# Mutating a minibinder against a Microbacterium imperiale adhesin domain protein

The starting design is a 64-residue minibinder that lays two β-strands against its target, an adhesin domain-containing protein from Microbacterium imperiale (possibly just one domain of it).

Target sequence: MCVAGVVALRGSDTDLSFSGECDRVEIEGAGLDVDLSDARVATVVVRGDRIEVDLADVDALEVTGQAADIDADMIGSLSVAGDRNVVDGDEISAVSVSGNDNRVHADRLGSVEQAGDRNDIRPD

Starting binder sequence: GFRAEFFKNGEKQPVELKDGIVPLILTEPAIYILRIYDKDKGDKLVLEVIMNRNGPFKAKVKLR

The predicted pose of the binder on its target:
Amino acid sequence: MCVAGVVALRGSDTDLSFSGECDRVEIEGAGLDVDLSDARVATVVVRGDRIEVDLADVDALEVTGQAADIDADMIGSLSVAGDRNVVDGDEISAVSVSGNDNRVHADRLGSVEQAGDRNDIRPD
Amino acid sequence: GFRAEFFKNGEKQPVELKDGIVPLILTEPAIYILRIYDKDKGDKLVLEVIMNRNGPFKAKVKLR
Repeated sequence: MCVAGVVALRGSDTDLSFSGECDRVEIEGAGLDVDLSDARVATVVVRGDRIEVDLADVDALEVTGQAADIDADMIGSLSVAGDRNVVDGDEISAVSVSGNDNRVHADRLGSVEQAGDRNDIRPD
Repeated sequence: GFRAEFFKNGEKQPVELKDGIVPLILTEPAIYILRIYDKDKGDKLVLEVIMNRNGPFKAKVKLR
């Protein structure tokens, strides 16, 4: 059981990779490149600038900040708040975006709520 | 260069940093903390990873 399985990282300009099972990974900082494609994580939280994340499947993804670049296979719920964030996935079941110039693309895209300007949220 | 500190439940542990890489294999339930400092910048803290683990977990940190 991974109920207390939380990883919280803060930093800058560092490459990290994780494997194993975890309930929650929190990523805060700038210029971080985090590879979670070999991990099983229920919730991922990204806060900051120019953070890159590779995911497999995730139940919830929260992005706050600027210029994040996130690739995933499957995302249950996606929340993006900020500017110039990019999320690509195979499937995203629910999306909420606020802010400007964000891009969310998926092969299969479920429900969408958005506010702000120049957001590009659509199926590929 | 860089230096690392690693803690398990508040107790300092051996940690290796070689060629900019810190590999971690975590097998026991505990609270682990990894801190990375840049020695060329007055021991500025550049990365902190807090891992509250209840099972096996692997982490690999690569410094640029």

All structures are predicted, and every outcome comes from comparing computed interfaces, not from measurement.

Binder strand 4 pairs its backbone at V46, E48, I50 and N52 with target S12, R10, A8 and V6. Strand 5 does likewise, pairing K58, K60 and K62 with target S19, S17 and D15. The intervening binder side chains, L47, V49, M51, F57, A59 and V61, cover a hydrophobic patch formed by target V7, L9, L16 and F18. At one end, binder R53 hydrogen-bonds to the backbone of target E21; at the other, binder R64 forms a salt bridge with target D15.

Each round mutates the parent sequence, meaning the best design so far.

## Round 1: N52D

Binder N52, on strand 4, pairs with the backbone of target V6. In the N52D variant, the binder's predicted hold on the target is stronger, and this becomes the parent sequence. Aspartate makes the same backbone bond, so the contacts don't explain the gain, though the added negative charge may matter.

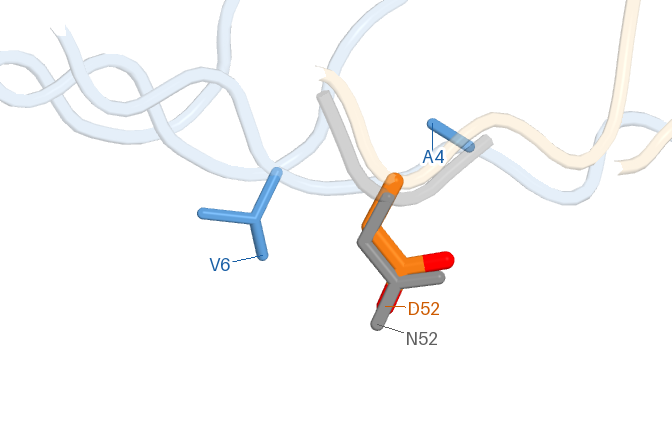
N52D beside target A4 and V6, with the old side chain gray, the new one orange and target residues blue. Only one of the repeated predictions is pictured each time, with dashes for its possible hydrogen bonds; the discussion ignores those that don't recur across predictions.

## Round 2: I50T/D52T

Binder I50 and D52 pair with target A8 and V6. With threonine at both, predicted affinity worsens sharply. Both backbone bonds survive, and binder R53 and R64 gain packing against target G5 and D15, but binder V49 loses target F18. Poorer coverage of the hydrophobic patch may be responsible, though neither mutation can be singled out.

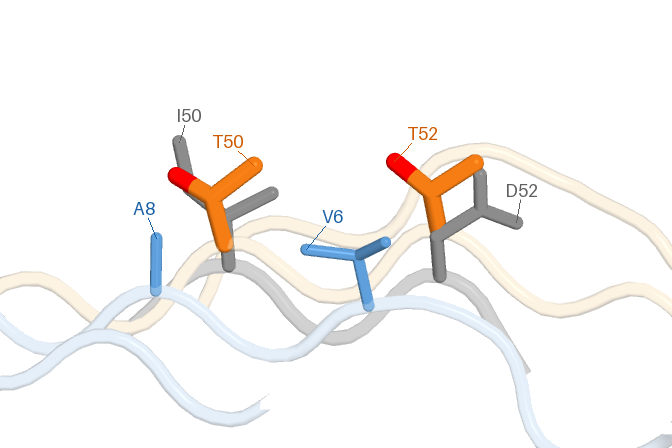
I50T/D52T with target V6 and A8.

## Round 3: K58R

Binder K58, on strand 5, pairs with target S19. When K58R enters the parent sequence, modelled binding weakens. Arginine keeps both the positive charge and the backbone bond, leaving no evident cause.

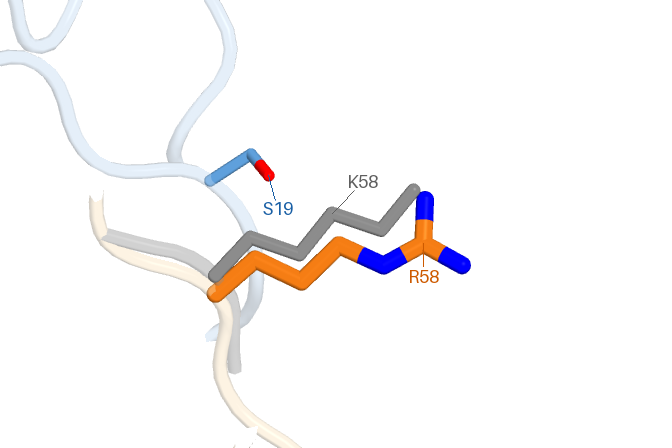
K58R with target S19.

## Round 4: P23N

Binder P23 lies on strand 2 and has no lasting contact with the target. The P23N variant outperforms the parent sequence in predicted binding and replaces it. Asparagine makes no stable contact either. It does restore the backbone NH that proline lacks, which could help indirectly by steadying the binder's sheet.

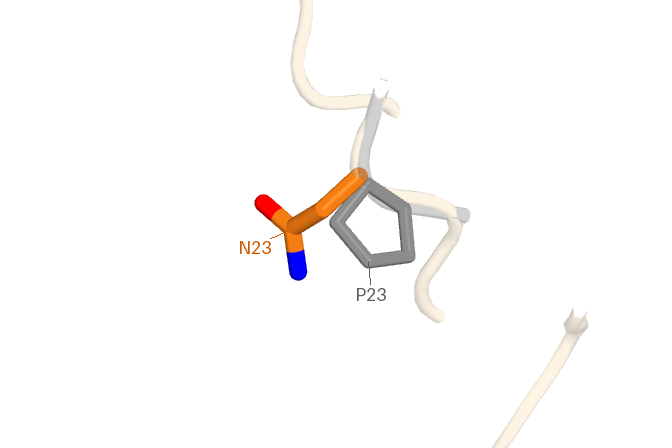
P23N, with no target residue near enough to draw.

## Round 5: K60R

Binder K60, in the middle of strand 5, pairs with target S17. In the K60R variant, the computed hold is essentially unchanged, and lysine stays. The backbone bond persists, and one long, basic side chain apparently substitutes for another.

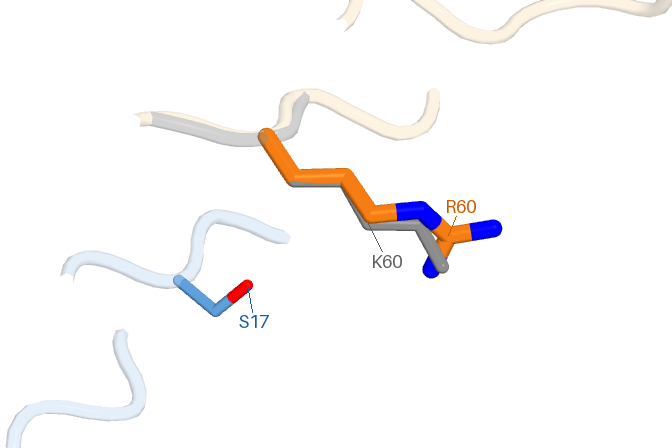
K60R with target S17.

## Round 6: K58R

Binder K58, the backbone partner of target S19, again becomes arginine, now in a parent sequence carrying P23N. Predicted affinity is maintained, and the mutation is not adopted. The bond to target S19 remains, as in round 3, so the contacts don't reveal why the outcomes differ.

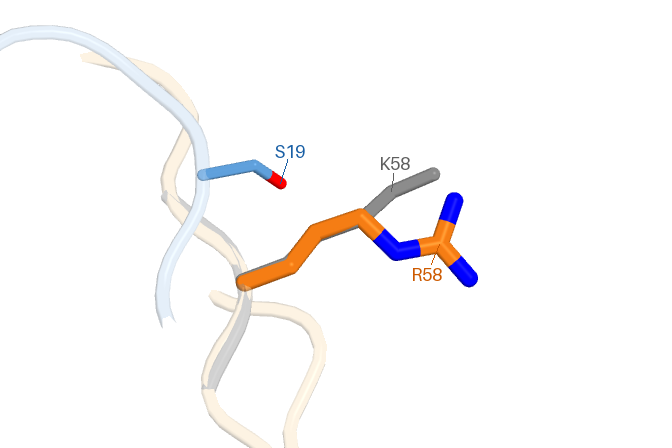
K58R beside target S19.

## Round 7: K60A

Binder K60, paired with target S17, is trimmed to a methyl side chain. When K60A is introduced, predicted binding is greatly weakened.

The binder shifts and strand 5 slips two residues out of register: A60 now pairs with target S19, K62 with target S17 and R64 with target D15. Binder V49 and F57 lose their packing against target F18 and V7 respectively, and binder R53 loses a bond to the backbone of target A4. Alanine favors strands less than lysine does, so a longer side chain may help hold the register even where the contact is through the backbone.

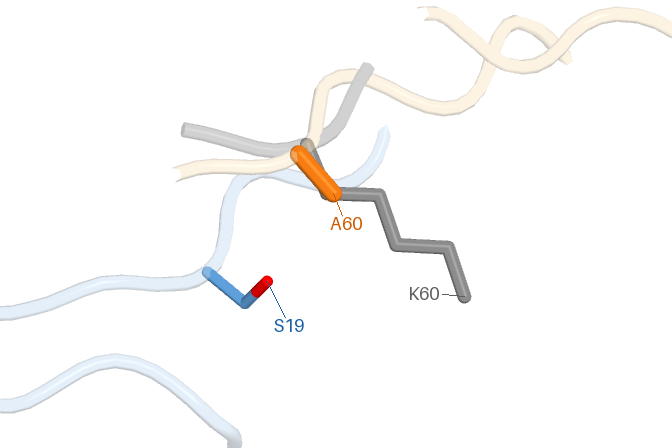
K60A with target S19, the old binder laid onto the new pose.

## Round 8: F57R

Binder F57 nestles among target V7, F18, S19, G20 and C22. The F57R variant falls far short of the parent sequence in modelled binding. Arginine lies against target V3 instead, the binder moves, strand 5 slips by two residues, and binder V49 loses target F18. A charged side chain probably cannot replace the ring in this largely nonpolar site.

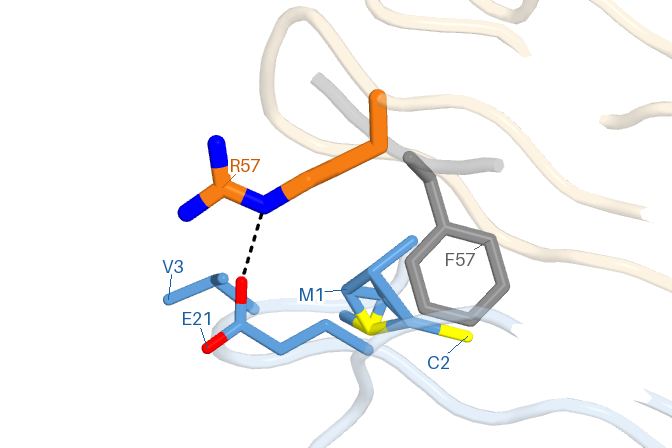
F57R with target M1, C2, V3 and E21, the old binder laid onto the new pose.

## Round 9: K60E/V61M

Binder K60 pairs with target S17, while binder V61 rests on target L16. In the K60E/V61M variant, the predicted hold is much weaker. E60 only grazes target S17 and F18, and M61 packs against target F18 instead. Binder R53 and R64 lose contact with target A4 and T14. Charge reversal near an acidic target could disturb the strand, as could the longer methionine; this round cannot separate them.

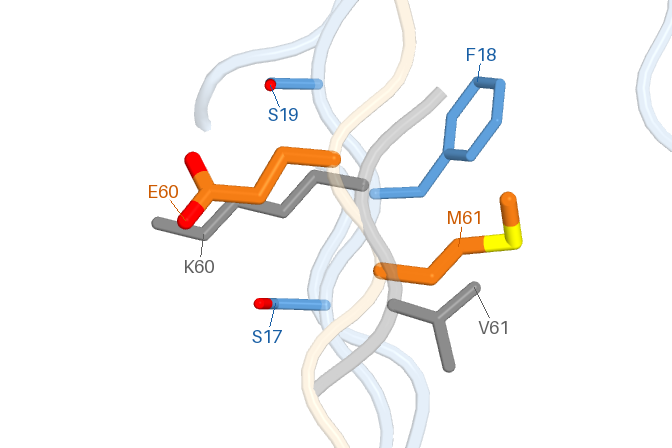
K60E/V61M with target S17, F18 and S19, the old binder laid onto the new pose.

## Round 10: K58R/K60R

Binder K58 and K60 pair with target S19 and S17. With arginine at both, computed affinity is maintained, and the parent sequence stands. Both bonds remain, consistent with pairing that gains nothing from the larger basic groups.

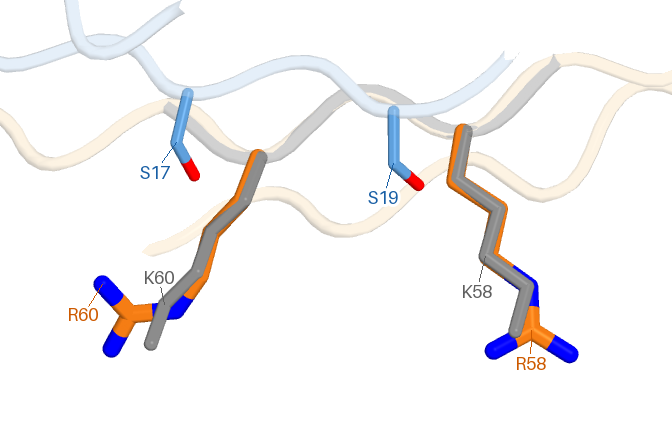
K58R/K60R with target S17 and S19.

## Round 11: I33V

Binder I33, on strand 3, makes no consistent target contact. Introducing I33V leaves predicted binding essentially unchanged, so isoleucine stays. Valine also sits outside the interface, and the fold presumably tolerates one carbon fewer.

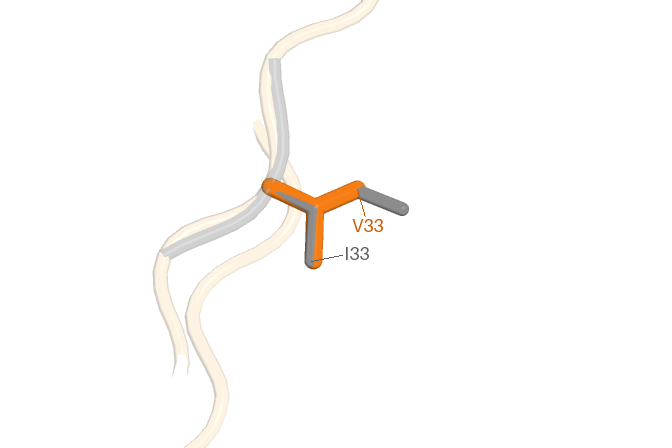
I33V, with no target residue close enough to show.

## Round 12: N54P/F57D

Binder N54, in a loop, leans on target A4, and binder F57 contacts target V7, F18, S19, G20 and C22. The N54P/F57D variant is predicted to bind far less well than the parent sequence. P54 merely brushes target V3, A4 and G5, and D57 hardly reaches target E21. Strand 5 slips again, and binder V49 loses target F18. Removal of the ring is a plausible cause given round 8, but proline may also distort the loop.

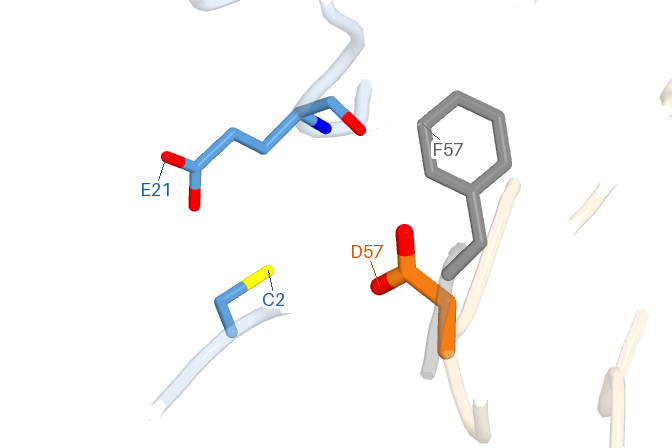
F57D with target C2 and E21, the old binder laid onto the new pose.

## Round 13: F57W/K62E

Binder F57 fills the site around target V7 and F18, and binder K62 pairs with target D15. In the F57W/K62E variant, the modelled hold is much weaker. Tryptophan still reaches target V7 and F18 and hydrogen-bonds to the backbone of target E21, but the binder shifts. E62 pairs with target S17 in the slipped register, and binder V49 again loses target F18. The larger ring may fit poorly, or glutamate may be repelled by target D15, or both.

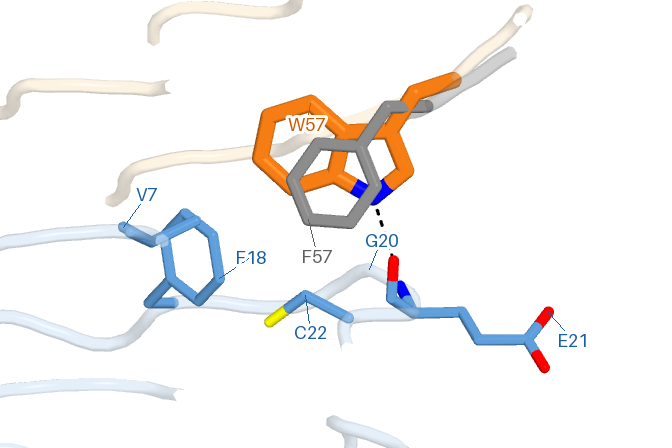
F57W with target V7, F18, G20, E21 and C22, the old binder laid onto the new pose.

## Round 14: I33V/K60R

Binder I33 lies outside the interface, and binder K60 pairs with target S17. With I33V/K60R, expected affinity is maintained, and neither mutation is kept. Contacts at both positions are as before, and these conservative changes seem as neutral together as apart.

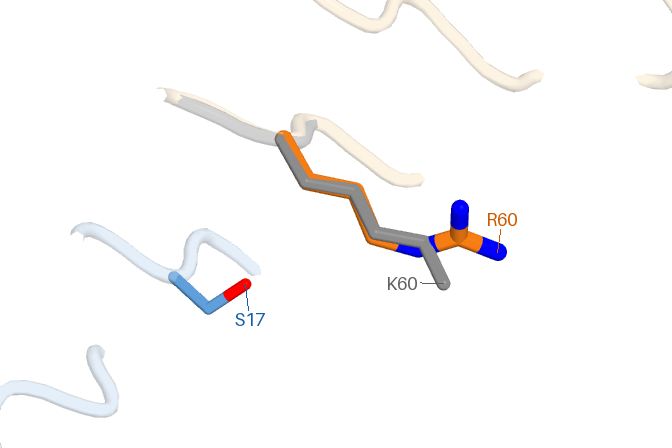
K60R beside target S17.

## Round 15: K39L

Binder K39 occupies a loop with no persistent target contact. When K39L is introduced, computed binding stays about level, and the parent sequence is retained. Leucine finds no stable partner on the target either, which probably explains why losing the charge matters little.

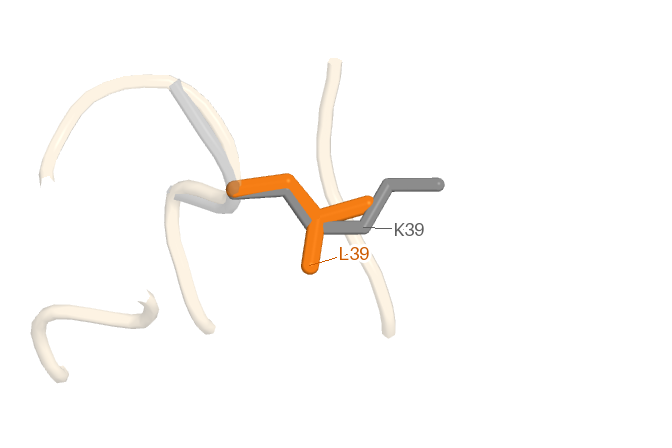
K39L, with no target residue within drawing range.

## Round 16: K60Q

Binder K60, paired with target S17, becomes an uncharged glutamine. The K60Q variant parallels the parent sequence in predicted binding and is not carried forward. The backbone bond holds. Alongside arginine and alanine, this suggests that length matters more here than positive charge. Glutamate is similarly long, but it is negative and was only tried with V61M.

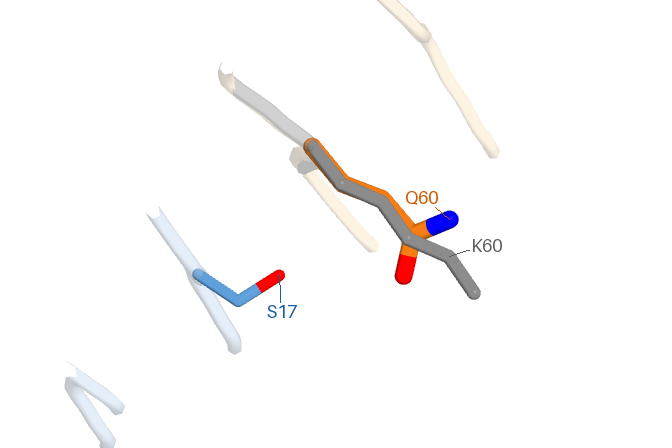
K60Q with target S17.

## Round 17: V46F/R53L

At opposite ends of binder strand 4, V46 pairs with target S12 and R53 hydrogen-bonds to the backbones of target A4 and E21. In the V46F/R53L variant, the predicted hold is stronger, and both mutations join the parent sequence.

Those hydrogen bonds are gone: F46 only skims target R10 through T14, and L53 scarcely meets target V7. However, binder N54 now bonds to the backbone of target A4, and binder F57 extends its packing to target E21. The gain may come from these neighbors settling closer, though it cannot be assigned to either mutation.

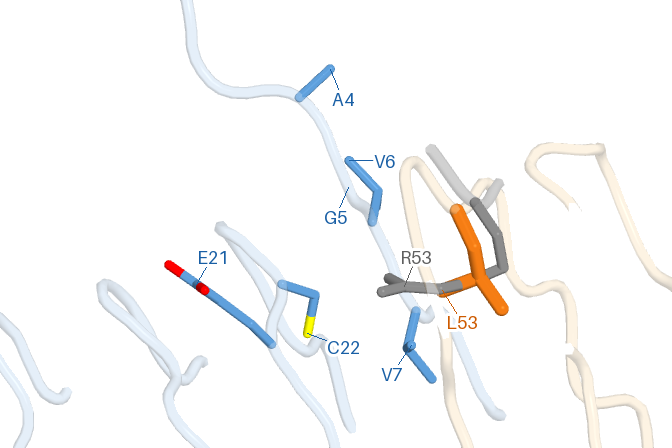
R53L with target A4, G5, V6, V7, E21 and C22.

## Round 18: A59H

Binder A59 sits against target F18. With A59H, predicted affinity worsens greatly. Histidine keeps that contact and adds a hydrogen bond to the backbone of target S17, so the contacts alone don't account for the loss. Fitting a bulky polar ring into a methyl group's space likely costs more than the bond returns.

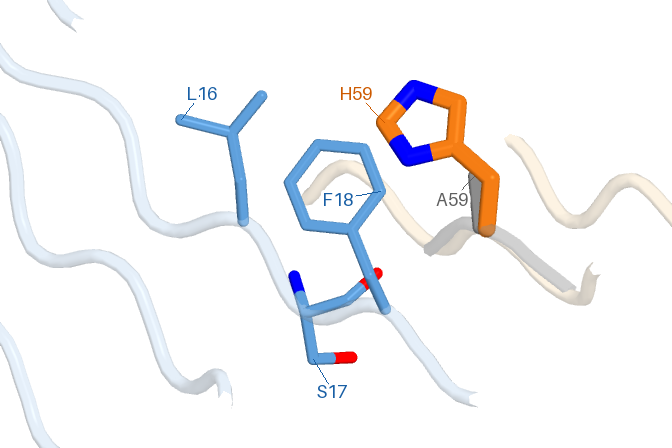
A59H with target L16, S17 and F18.

## Round 19: L53M

Binder L53 makes only glancing contact with target V7. Introducing L53M leaves modelled binding essentially unchanged, so leucine stays. Methionine just brushes target V6, V7 and E21, suggesting that neither side chain contributes much direct packing.

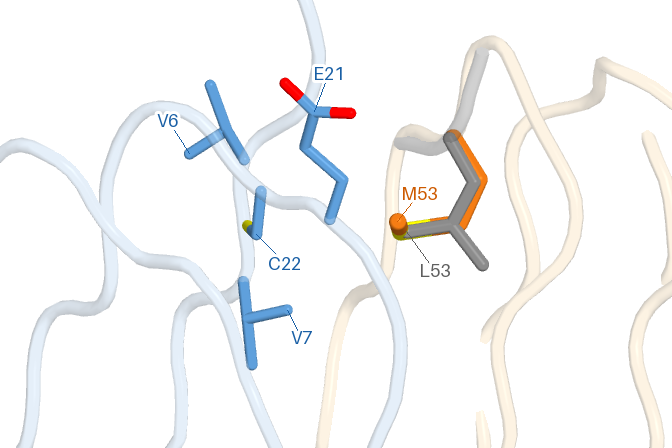
L53M with target V6, V7, E21 and C22.

## The final design and what the target wants

The best design comes from round 17. It carries P23N/V46F/N52D/R53L, has a confidently modelled interface and is predicted to bind far better than the starting design.

Final binder sequence: GFRAEFFKNGEKQPVELKDGIVNLILTEPAIYILRIYDKDKGDKLFLEVIMDLNGPFKAKVKLR

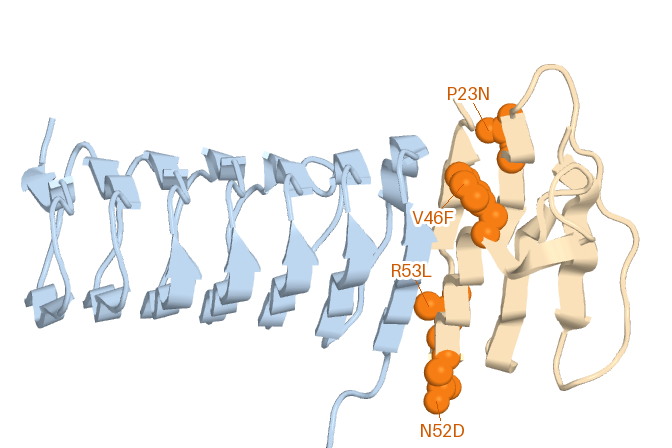
The whole final complex, with the target pale blue, the binder pale orange and side chains that differ from the start as orange spheres.

The predictions favor two binder strands held in register: E48, I50 and D52 paired with target R10, A8 and V6, and K58, K60 and K62 with target S19, S17 and D15. Between them, the favored designs keep nonpolar side chains, with V49 on target L9 and F18, M51 on target V7 and V61 on target L16. Binder position 57 does best with phenylalanine, position 59 with the small alanine, and position 60 with a long side chain such as lysine, arginine or glutamine. At the ends, binder N54 holds target A4, L63 rests on target T14, and R64 forms salt bridges with target D13 and D15.

The predicted gains lie outside the hydrophobic core: aspartate at binder position 52, asparagine in place of proline at 23, and F46 with L53 as a pair. The predictions argue against charge at 57, a bulky polar residue at 59 and alanine at 60. They also disfavor I50T/D52T, K60E/V61M, N54P/F57D and F57W/K62E, each judged only as a pair. The recurring signs to avoid are a slipped strand 5 and binder V49 coming away from target F18.